# Mutating a minibinder against a Corynebacterium DUF3168 protein

A tyrosine, set between a threonine and a pair of glutamates on a β-strand, marks the site examined on this DUF3168 domain-containing protein from Corynebacterium. The neighbouring strands mix aromatic, aliphatic and charged side chains.

Target sequence, possibly one domain of the protein: MTPTYGTLREDLARHLASNGLAQWAPTGIYKKFTPPAVYLGVLPDEAGPSIGLAVYHFGTEDTVQQDTGTPRIRVQLRIKGTRDPRYASRIADDVYQLLHERTNYQLDNGVSVLRSARVLTYEERDEASVYHRVESYEFVVNPN

Starting minibinder, 72 residues: RPIRMADLRGTRVVVLLSPRGRIIDIFDVGDADAAALAPGPKPPGSRVVRVSELTPAQRARLERIVAANERR

The two are predicted to dock like this:
């Protein structure tokens, strides 16, 4: 059984929350933003500190895992912090320690990960002077 | 492996653009034909383009992102 993009994002959201790096509500409705709230997809403009999860999969066709036997999935984390750039950077660094070059682990109640690693990182400042860390991770997953 | 400035001169890098043309993400797709790529879910109205399809302003932004990432 091959994991879907929605399954990976939700599994990752739960994993971040269980490790104390974020909060996850399946409804996407949050009263507070401490710890950072997780959104699947685009972050609301008015949200406080939060992490947007976007999943992409590129290959020669939708069944890239058929050629390799194990799917490779890109997950982008957009970590919206505050006007202090250290907030988003500290969250990004904690995520890095949790995910970078980790092997043979399970996301919380979910997908088995053979390997995950950060492949791109950069900082942006939005029009409201809020700092974002944009972090792309590649997951090699093993459908159970 | 990290995307390098030299990788931008060929065809191996593709860029995910928002409807307004903002760079969302950058991918190393090797020799794959960009038209044959089957990306998963992406933001509505976004599109995948080659570096050669970027405006000069978009290319300058891409180069700043890649340069910043190389220093990490």
């Amino acid at each position: 059984m091959t994991p879907t993009y929605g399954t990976l994002r939700e599994d990752l959201a739960r994993h971040l929350a269980s490790n104390g790096l974020a909060q996850w509500a399946p409804t996407g409705i949050y009263k507070k933003f401490t710890p950072p709230a997780v959104y699947l997809g685009v972050l609301p403009d008015e949200a406080g500190p939060s992490i947007g999860l976007a999943v992409y999969h590129f290959g020669t066709e939708d069944t890239v895992q058929q050629d390799t036997g194990t799917p490779r999935i890109r997950v982008q984390l957009r970590i919206k912090g505050t006007r202090d750039p250290r907030y988003a950077s500290r969250i990004a660094d904690d995520v890095y320690q949790l995910l970078h070059e980790r092997t043979n682990y399970q996301l919380d109640n979910g997908v088995s990960v053979l390997r995950s690693a950060r492949v791109l990182t950069y900082e942006e400042r939005d029009e409201a002077s809020v700092y974002h860390r944009v972090e792309s991770y590649e997951f090699v997953v093993n459908p159970n | 492996r990290p995307i390098r400035m030299a990788d931008l001169r060929g065809t191996r890098v593709v860029v995910l653009l928002s409807p307004r043309g903002r760079i969302i993400d950058i991918f190393d797709v090797g020799d794959a034909d960009a038209a044959a790529l089957a990306p998963g879910p992406k933001p509505p109205g976004s599109r995948v383009v080659r570096v050669s399809e970027l405006t000069p302003a978009q290319r300058a932004r891409l180069e700043r992102i890649v340069a910043a990432n190389e220093r990490r």

All structures and binding effects, however plausible, were computed rather than measured. Each design was made by mutating the best design so far and was compared with it.

## Proline 2 to glutamine, valine 29 to leucine

The starting binder had no reliable pose, so neither its loop residue Pro2 nor Val29, on its second strand, had assignable contacts. Predicted binding held about steady. The pose remained unresolved, and the starting design was kept.

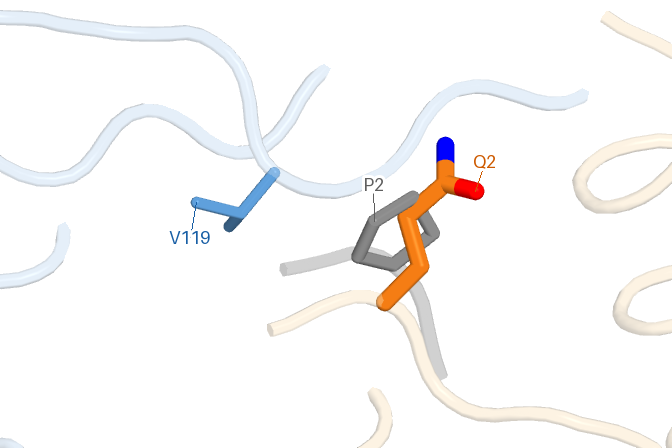
Proline 2 to glutamine near target Val119, with the old side chain gray, the new one orange and target residues blue. These views use one predicted model apiece and draw its polar contacts as dashes; the text counts only contacts that most of the models share.

## Proline 2 to leucine, isoleucine 26 to glutamine, phenylalanine 27 to glutamate

Binder Ile26 and Phe27, both on the second strand, likewise had no known partners. This design was predicted to be a worse binder and was dropped. It had no reliable pose either, although making two hydrophobic strand residues polar may have removed useful packing surface.

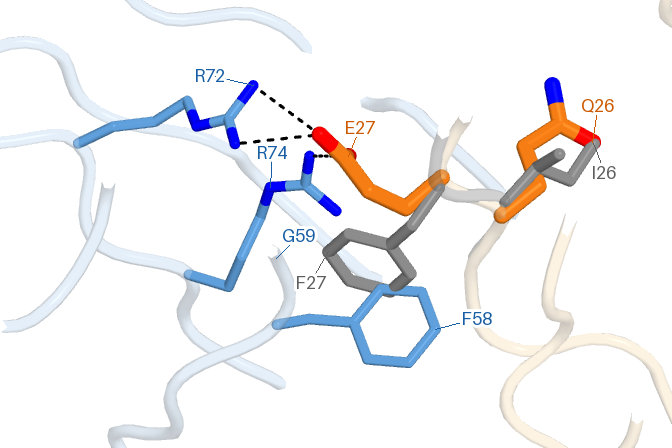
Phenylalanine 27 to glutamate and isoleucine 26 to glutamine near target Phe58, Arg72 and Arg74, with the old binder laid onto the new pose.

## Arginine 61 to glutamine, alanine 68 to glutamate

Both positions lay on the binder's second helix, still without defined contacts. With these mutations, the predicted affinity rose, and this became the best design so far.

A credible pose emerged. Glu68 packed against target Tyr122 and hydrogen-bonded to the backbone of Glu123, while Gln61 only grazed target Glu124. Glutamate offers reach and a hydrogen-bond acceptor that alanine lacks, which may have helped seat the helix, but neither mutation was tested alone.

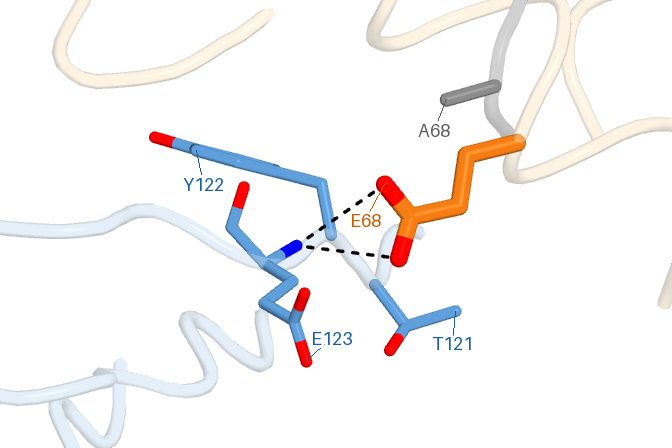
Alanine 68 to glutamate beside target Thr121, Tyr122 and Glu123.

## Aspartate 25 to threonine, proline 39 to methionine, asparagine 69 to tyrosine

Asp25, on the binder's second strand, packed against target Tyr56, formed a salt bridge with Arg74 and hydrogen-bonded to Gln76 and Ser136. Pro39, on the first helix, brushed target His57 and Glu61. Asn69, on the second, lay against target Leu120 and Thr121 and hydrogen-bonded to the latter's backbone.

The mutations severely impaired predicted binding and were discarded. No dependable pose remained. Threonine cannot form the salt bridge, and tyrosine may have been too large to replace the asparagine.

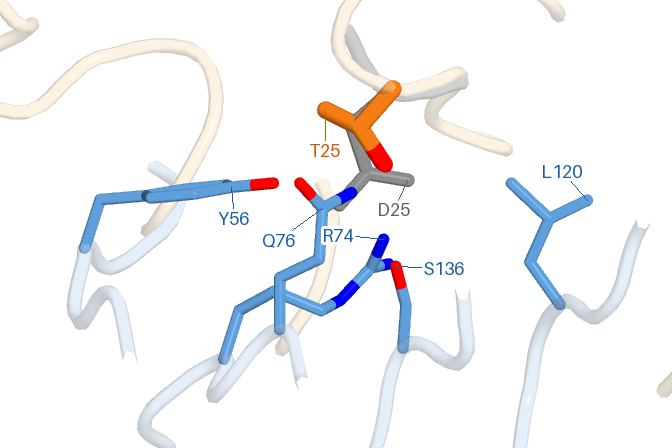
Aspartate 25 to threonine near target Arg74, Gln76 and Ser136, with the variant laid onto the earlier pose.

## Leucine 16 to proline, arginine 22 to lysine, isoleucine 65 to alanine

Leu16, on the binder's first strand, rested on target Tyr56, and Ile65, on the second helix, on Tyr122. The binder's loop residue Arg22 formed a salt bridge with target Glu124, though close to the like charge of Arg78.

Predicted binding deteriorated, and the design was set aside. Its pose was uncertain. Lysine preserved the charge, so likelier causes were proline disturbing the strand and alanine covering less of Tyr122.

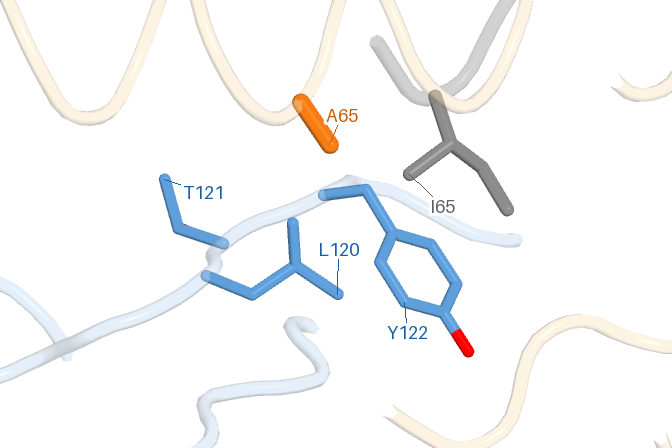
Isoleucine 65 to alanine beside target Leu120, Thr121 and Tyr122.

## Proline 2 to glutamine, isoleucine 65 to leucine

Binder Pro2 had no stable contact, and Ile65 packed against target Tyr122. The result was probably a better binder, according to the prediction, and both mutations were carried forward.

Leu65 touched target Leu120 as well as Tyr122, and Gln2 grazed Val119, although binder Glu68 lost its packing on Tyr122. Leucine branches farther from the backbone than isoleucine and may have spanned this hydrophobic patch better in this pose, but its contribution was not isolated.

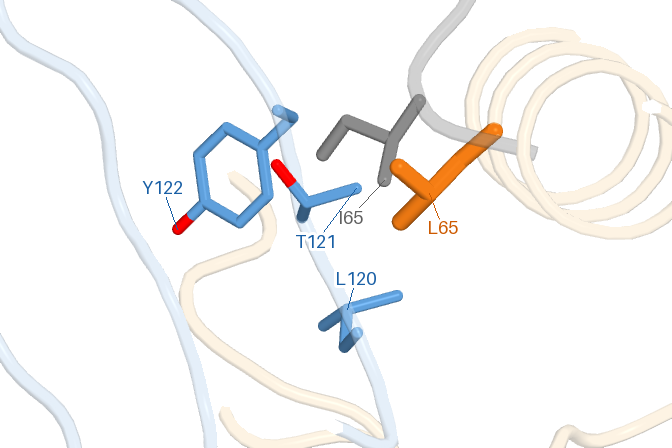
Isoleucine 65 to leucine beside target Leu120, Thr121 and Tyr122.

## Leucine 16 to phenylalanine, aspartate 25 to phenylalanine, phenylalanine 27 to leucine, leucine 37 to asparagine

Binder Leu16 lay on target Tyr56, Asp25 held its polar network, and Phe27 packed against target Tyr56, Phe58 and Arg74. Leu37, on the first helix, had no lasting contact.

With these mutations, the computed affinity fell sharply, and none was retained. The pose became indeterminate. Phenylalanine at 25 would put a nonpolar ring among polar partners, a plausible cause among several.

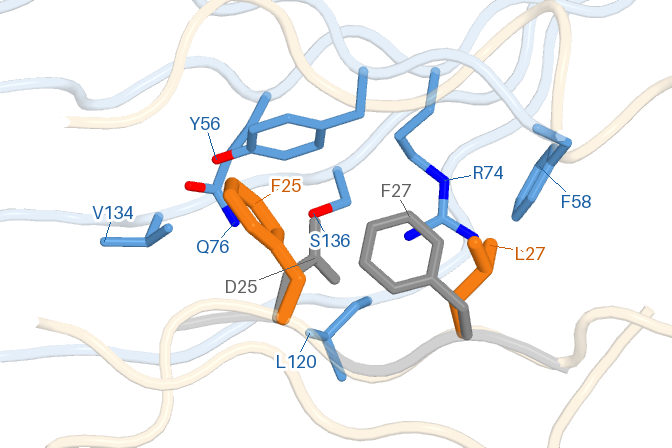
Aspartate 25 to phenylalanine and phenylalanine 27 to leucine near target Tyr56, Phe58, Arg74 and Gln76, with the variant laid onto the earlier pose.

## Alanine 6 to proline, isoleucine 24 to leucine

The binder's loop residue Ala6 had no steady partner. Ile24, on the second strand, made backbone hydrogen bonds with target Gln76 and Tyr122. The pair was predicted to impair binding greatly and was rejected. The pose was lost, which the contacts did not explain, since leucine can make the same backbone bonds.

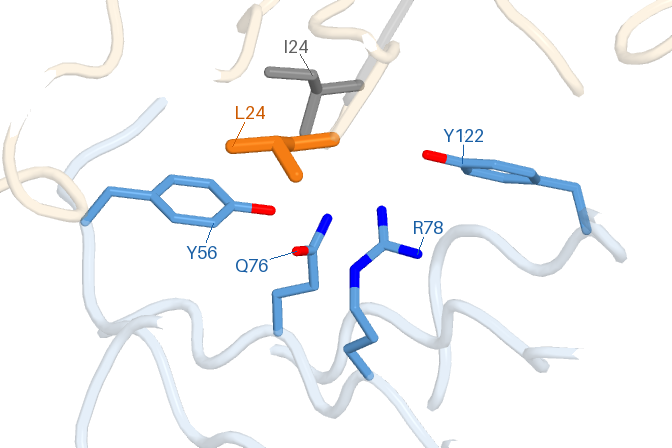
Isoleucine 24 to leucine near target Tyr56, Gln76, Arg78 and Tyr122.

## Phenylalanine 27 to leucine, alanine 36 to valine, proline 41 to valine, proline 44 to aspartate

Binder Phe27 sat against target Tyr56, Phe58 and Arg74, and Ala36, on the first helix, brushed Phe58. Of the binder's loop prolines, Pro41 packed on target Tyr5 and Pro44 had no regular contact.

Modelled binding deteriorated steeply, and the design was abandoned. No firm pose was found. Leucine lacks the flat ring suited to aromatic and arginine neighbours, though removing the prolines may also have loosened the loop.

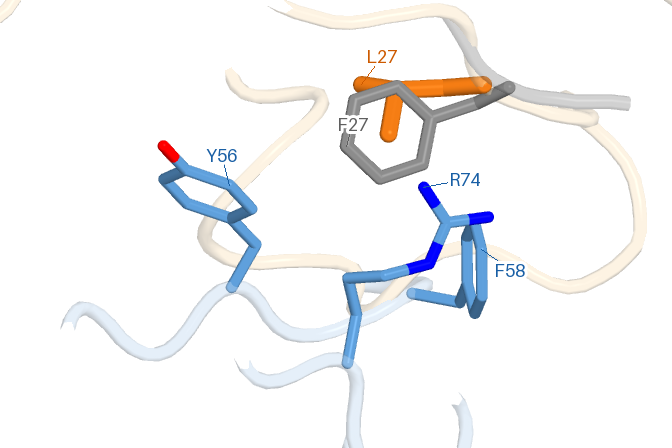
Phenylalanine 27 to leucine near target Tyr56, Phe58 and Arg74, with the variant laid onto the earlier pose.

## Leucine 16 to glutamine, isoleucine 24 to valine, alanine 36 to glutamate

Binder Leu16 packed on target Tyr56, Ile24 bonded through its backbone to Gln76 and Tyr122, and Ala36 skimmed Phe58. This was predicted to be a far worse binder and was not kept. It could not be placed reliably, perhaps because polar side chains now faced two aromatic rings.

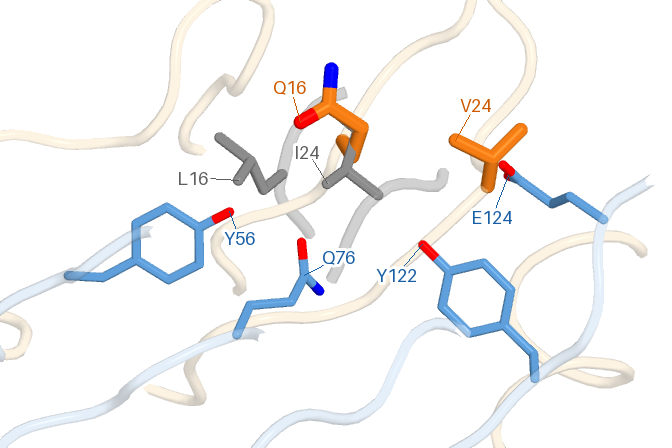
Isoleucine 24 to valine and leucine 16 to glutamine near target Tyr56, Gln76 and Tyr122, with the variant laid onto the earlier pose.

## Isoleucine 24 to leucine, valine 29 to leucine, proline 39 to arginine

Binder Ile24 made its backbone bonds, Val29 had no persistent contact, and Pro39 grazed target Gly59. With these mutations, the predicted affinity rose substantially, giving a new best design so far.

Leu24 kept the bonds to target Gln76 and Tyr122, Arg39 found no steady partner, and the longer Leu29 reached target Phe58. That added packing was a plausible source of the gain. However, leucine 29 had appeared in a neutral design and leucine 24 in a much poorer one, so their effects apparently depended on the surrounding sequence.

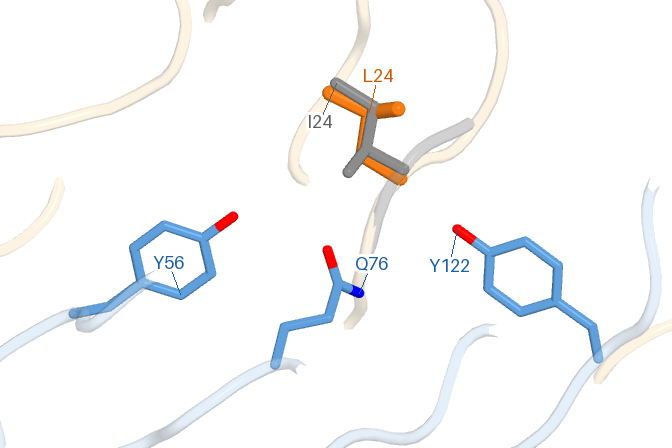
Isoleucine 24 to leucine near target Tyr56, Gln76 and Tyr122.

## Leucine 16 to alanine, arginine 22 to tyrosine, phenylalanine 27 to asparagine, aspartate 33 to asparagine

Binder Leu16 and Phe27 both packed on target Tyr56, with Phe27 also against Phe58 and Arg74, and Arg22 paired with Glu124. Binder Asp33, on the first helix, touched target Gly59 and hydrogen-bonded to its backbone.

The mutations heavily impaired computed binding and were dropped. No trustworthy pose survived, probably because the design gave up both hydrophobic packing and a salt bridge.

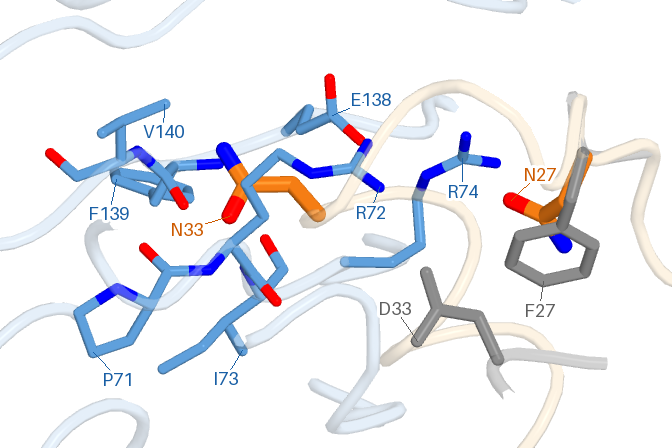
Aspartate 33 to asparagine and phenylalanine 27 to asparagine near target Arg72, Arg74 and Glu138, with the variant laid onto the earlier pose.

## Serine 52 to aspartate, leucine 65 to isoleucine

Ser52, in a binder loop, had no stable contact, while Leu65 covered target Leu120 and Tyr122. Predicted binding deteriorated markedly, and the best design so far stood. The pose was no longer dependable. Isoleucine may have fitted less well here, but it had supported a pose before, so the contacts did not account for so large a loss.

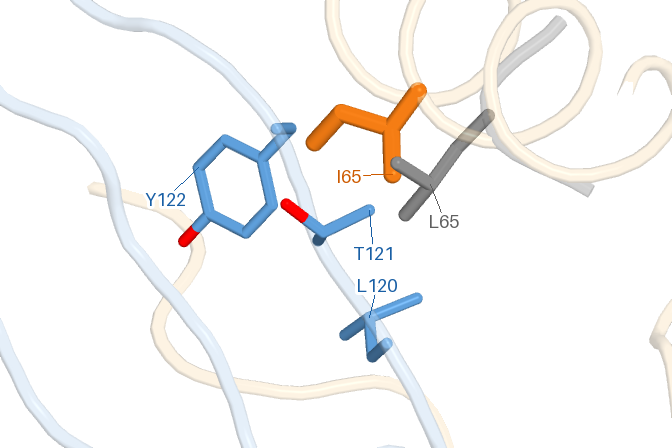
Leucine 65 to isoleucine beside target Leu120, Thr121 and Tyr122.

## Aspartate 31 to proline, leucine 65 to isoleucine

Asp31, on the binder's first helix, had no steady partner, and Leu65 again lay on target Leu120 and Tyr122. The prediction was of a much worse binder, which was discarded.

A pose persisted, with Ile65 keeping those contacts and Pro31 gaining none. Binder Ile23 gained a backbone hydrogen bond to target Tyr122, Glu68 packed on Tyr122 and Asn69 on Thr121, while Arg1 lost its backbone bond to target Glu138. These changes did not readily explain the decline.

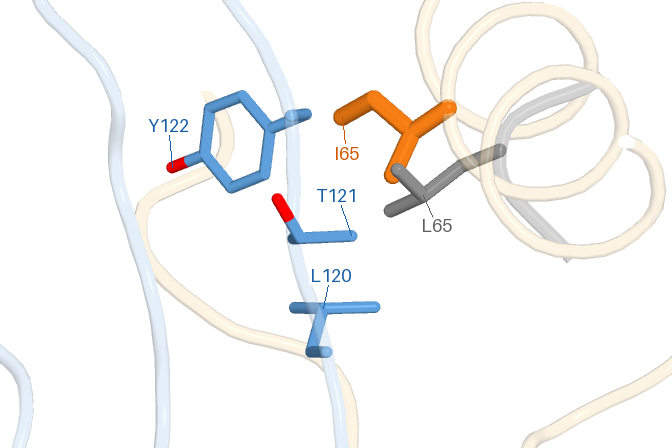
Leucine 65 to isoleucine near target Leu120, Thr121 and Tyr122.

## Arginine 1 to tyrosine, arginine 22 to histidine, aspartate 25 to glutamate, proline 41 to tyrosine

Binder Arg1 bonded through its backbone to target Glu138, Arg22 paired with Glu124, and Pro41 brushed Val55 and Tyr56. Binder Asp25 engaged target Arg74, Gln76 and Ser136.

With these mutations, the expected affinity fell steeply, and none was adopted. The pose was unresolved. Glutamate kept the charge but may have been too long for the aspartate's network, and mostly neutral histidine would replace the arginine's salt bridge poorly.

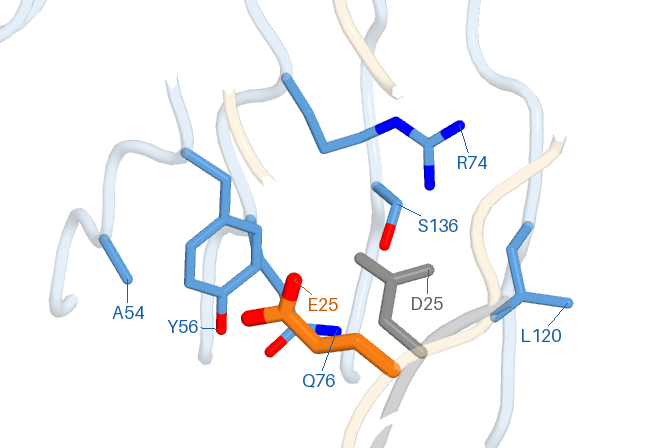
Aspartate 25 to glutamate near target Arg74, Gln76 and Ser136, with the variant laid onto the earlier pose.

## Alanine 6 to proline, arginine 20 to lysine, serine 52 to aspartate, leucine 65 to isoleucine

The binder's loop residues Ala6, Arg20 and Ser52 had no lasting contacts, and Leu65 packed on target Leu120 and Tyr122. The mutations improved predicted binding, and all were kept.

The pose shifted. Pro6 packed on target Val119, and binder Ile3 settled against Arg115, Ser116 and Ala117, while Arg1 lost its backbone bond to Glu138. Ile65 touched only Tyr122, and Lys20 and Asp52 had no steady partners. Proline may have stiffened the N-terminal loop in a useful position. Yet every mutation except lysine 20 had appeared in a much poorer design, so the combination apparently mattered.

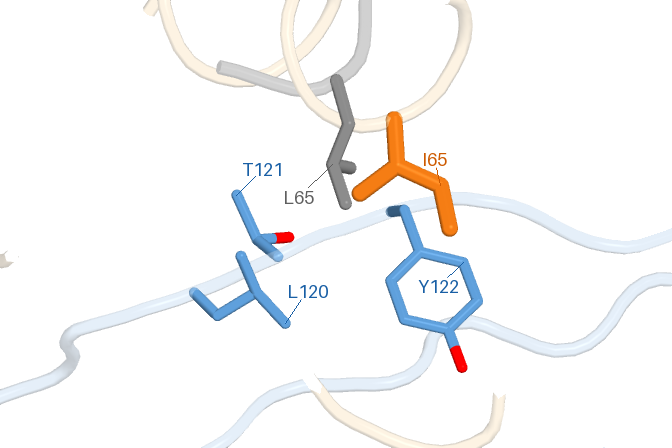
Leucine 65 to isoleucine shown with target Leu120, Thr121 and Tyr122.

## The final design and what the target favors

This last design was the best overall, with a confidently modelled interface and far better predicted binding than the start. It carried Gln2, Pro6, Lys20, Leu24, Leu29, Arg39, Asp52, Gln61 and Glu68, with position 65 back at isoleucine.

Final sequence: RQIRMPDLRGTRVVVLLSPKGRILDIFDLGDADAAALARGPKPPGSRVVRVDELTPAQRAQLERIVAENERR

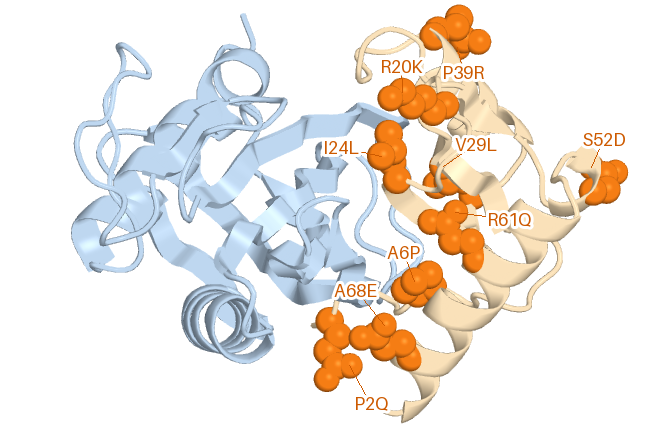
The final complex, with the target pale blue, the binder pale orange and side chains that differ from the start as orange spheres.

The predictions favored a binder whose residues 23, 24 and 26 made backbone hydrogen bonds with target Tyr122, Gln76 and Arg74. Within that stretch, they favored a short acidic side chain, Asp25, facing target Arg74, Gln76 and Ser136. Target Tyr56 and Phe58 took hydrophobic cover from the aromatic Phe27 and from leucines 16, 29 and 37.

Target Tyr122 suited a large aliphatic residue at binder position 65, leucine or isoleucine depending on context, supported by Glu68 and Asn69 bonding to the nearby target backbone. Binder Ile3, Met5, Pro6 and Leu8 extended nonpolar packing along the target strand from Arg115 to Leu120. Salt bridges joined binder Arg22, Asp33 and Glu68 to target Glu124, Arg72 and Arg133, respectively.

The predictions argued against replacing binder Leu16, Arg22, Asp25 or Phe27, since every design that did so scored as a poorer binder, although always alongside other mutations. They also favored judging mutations in combination, because even conservative changes accompanied both gains and losses.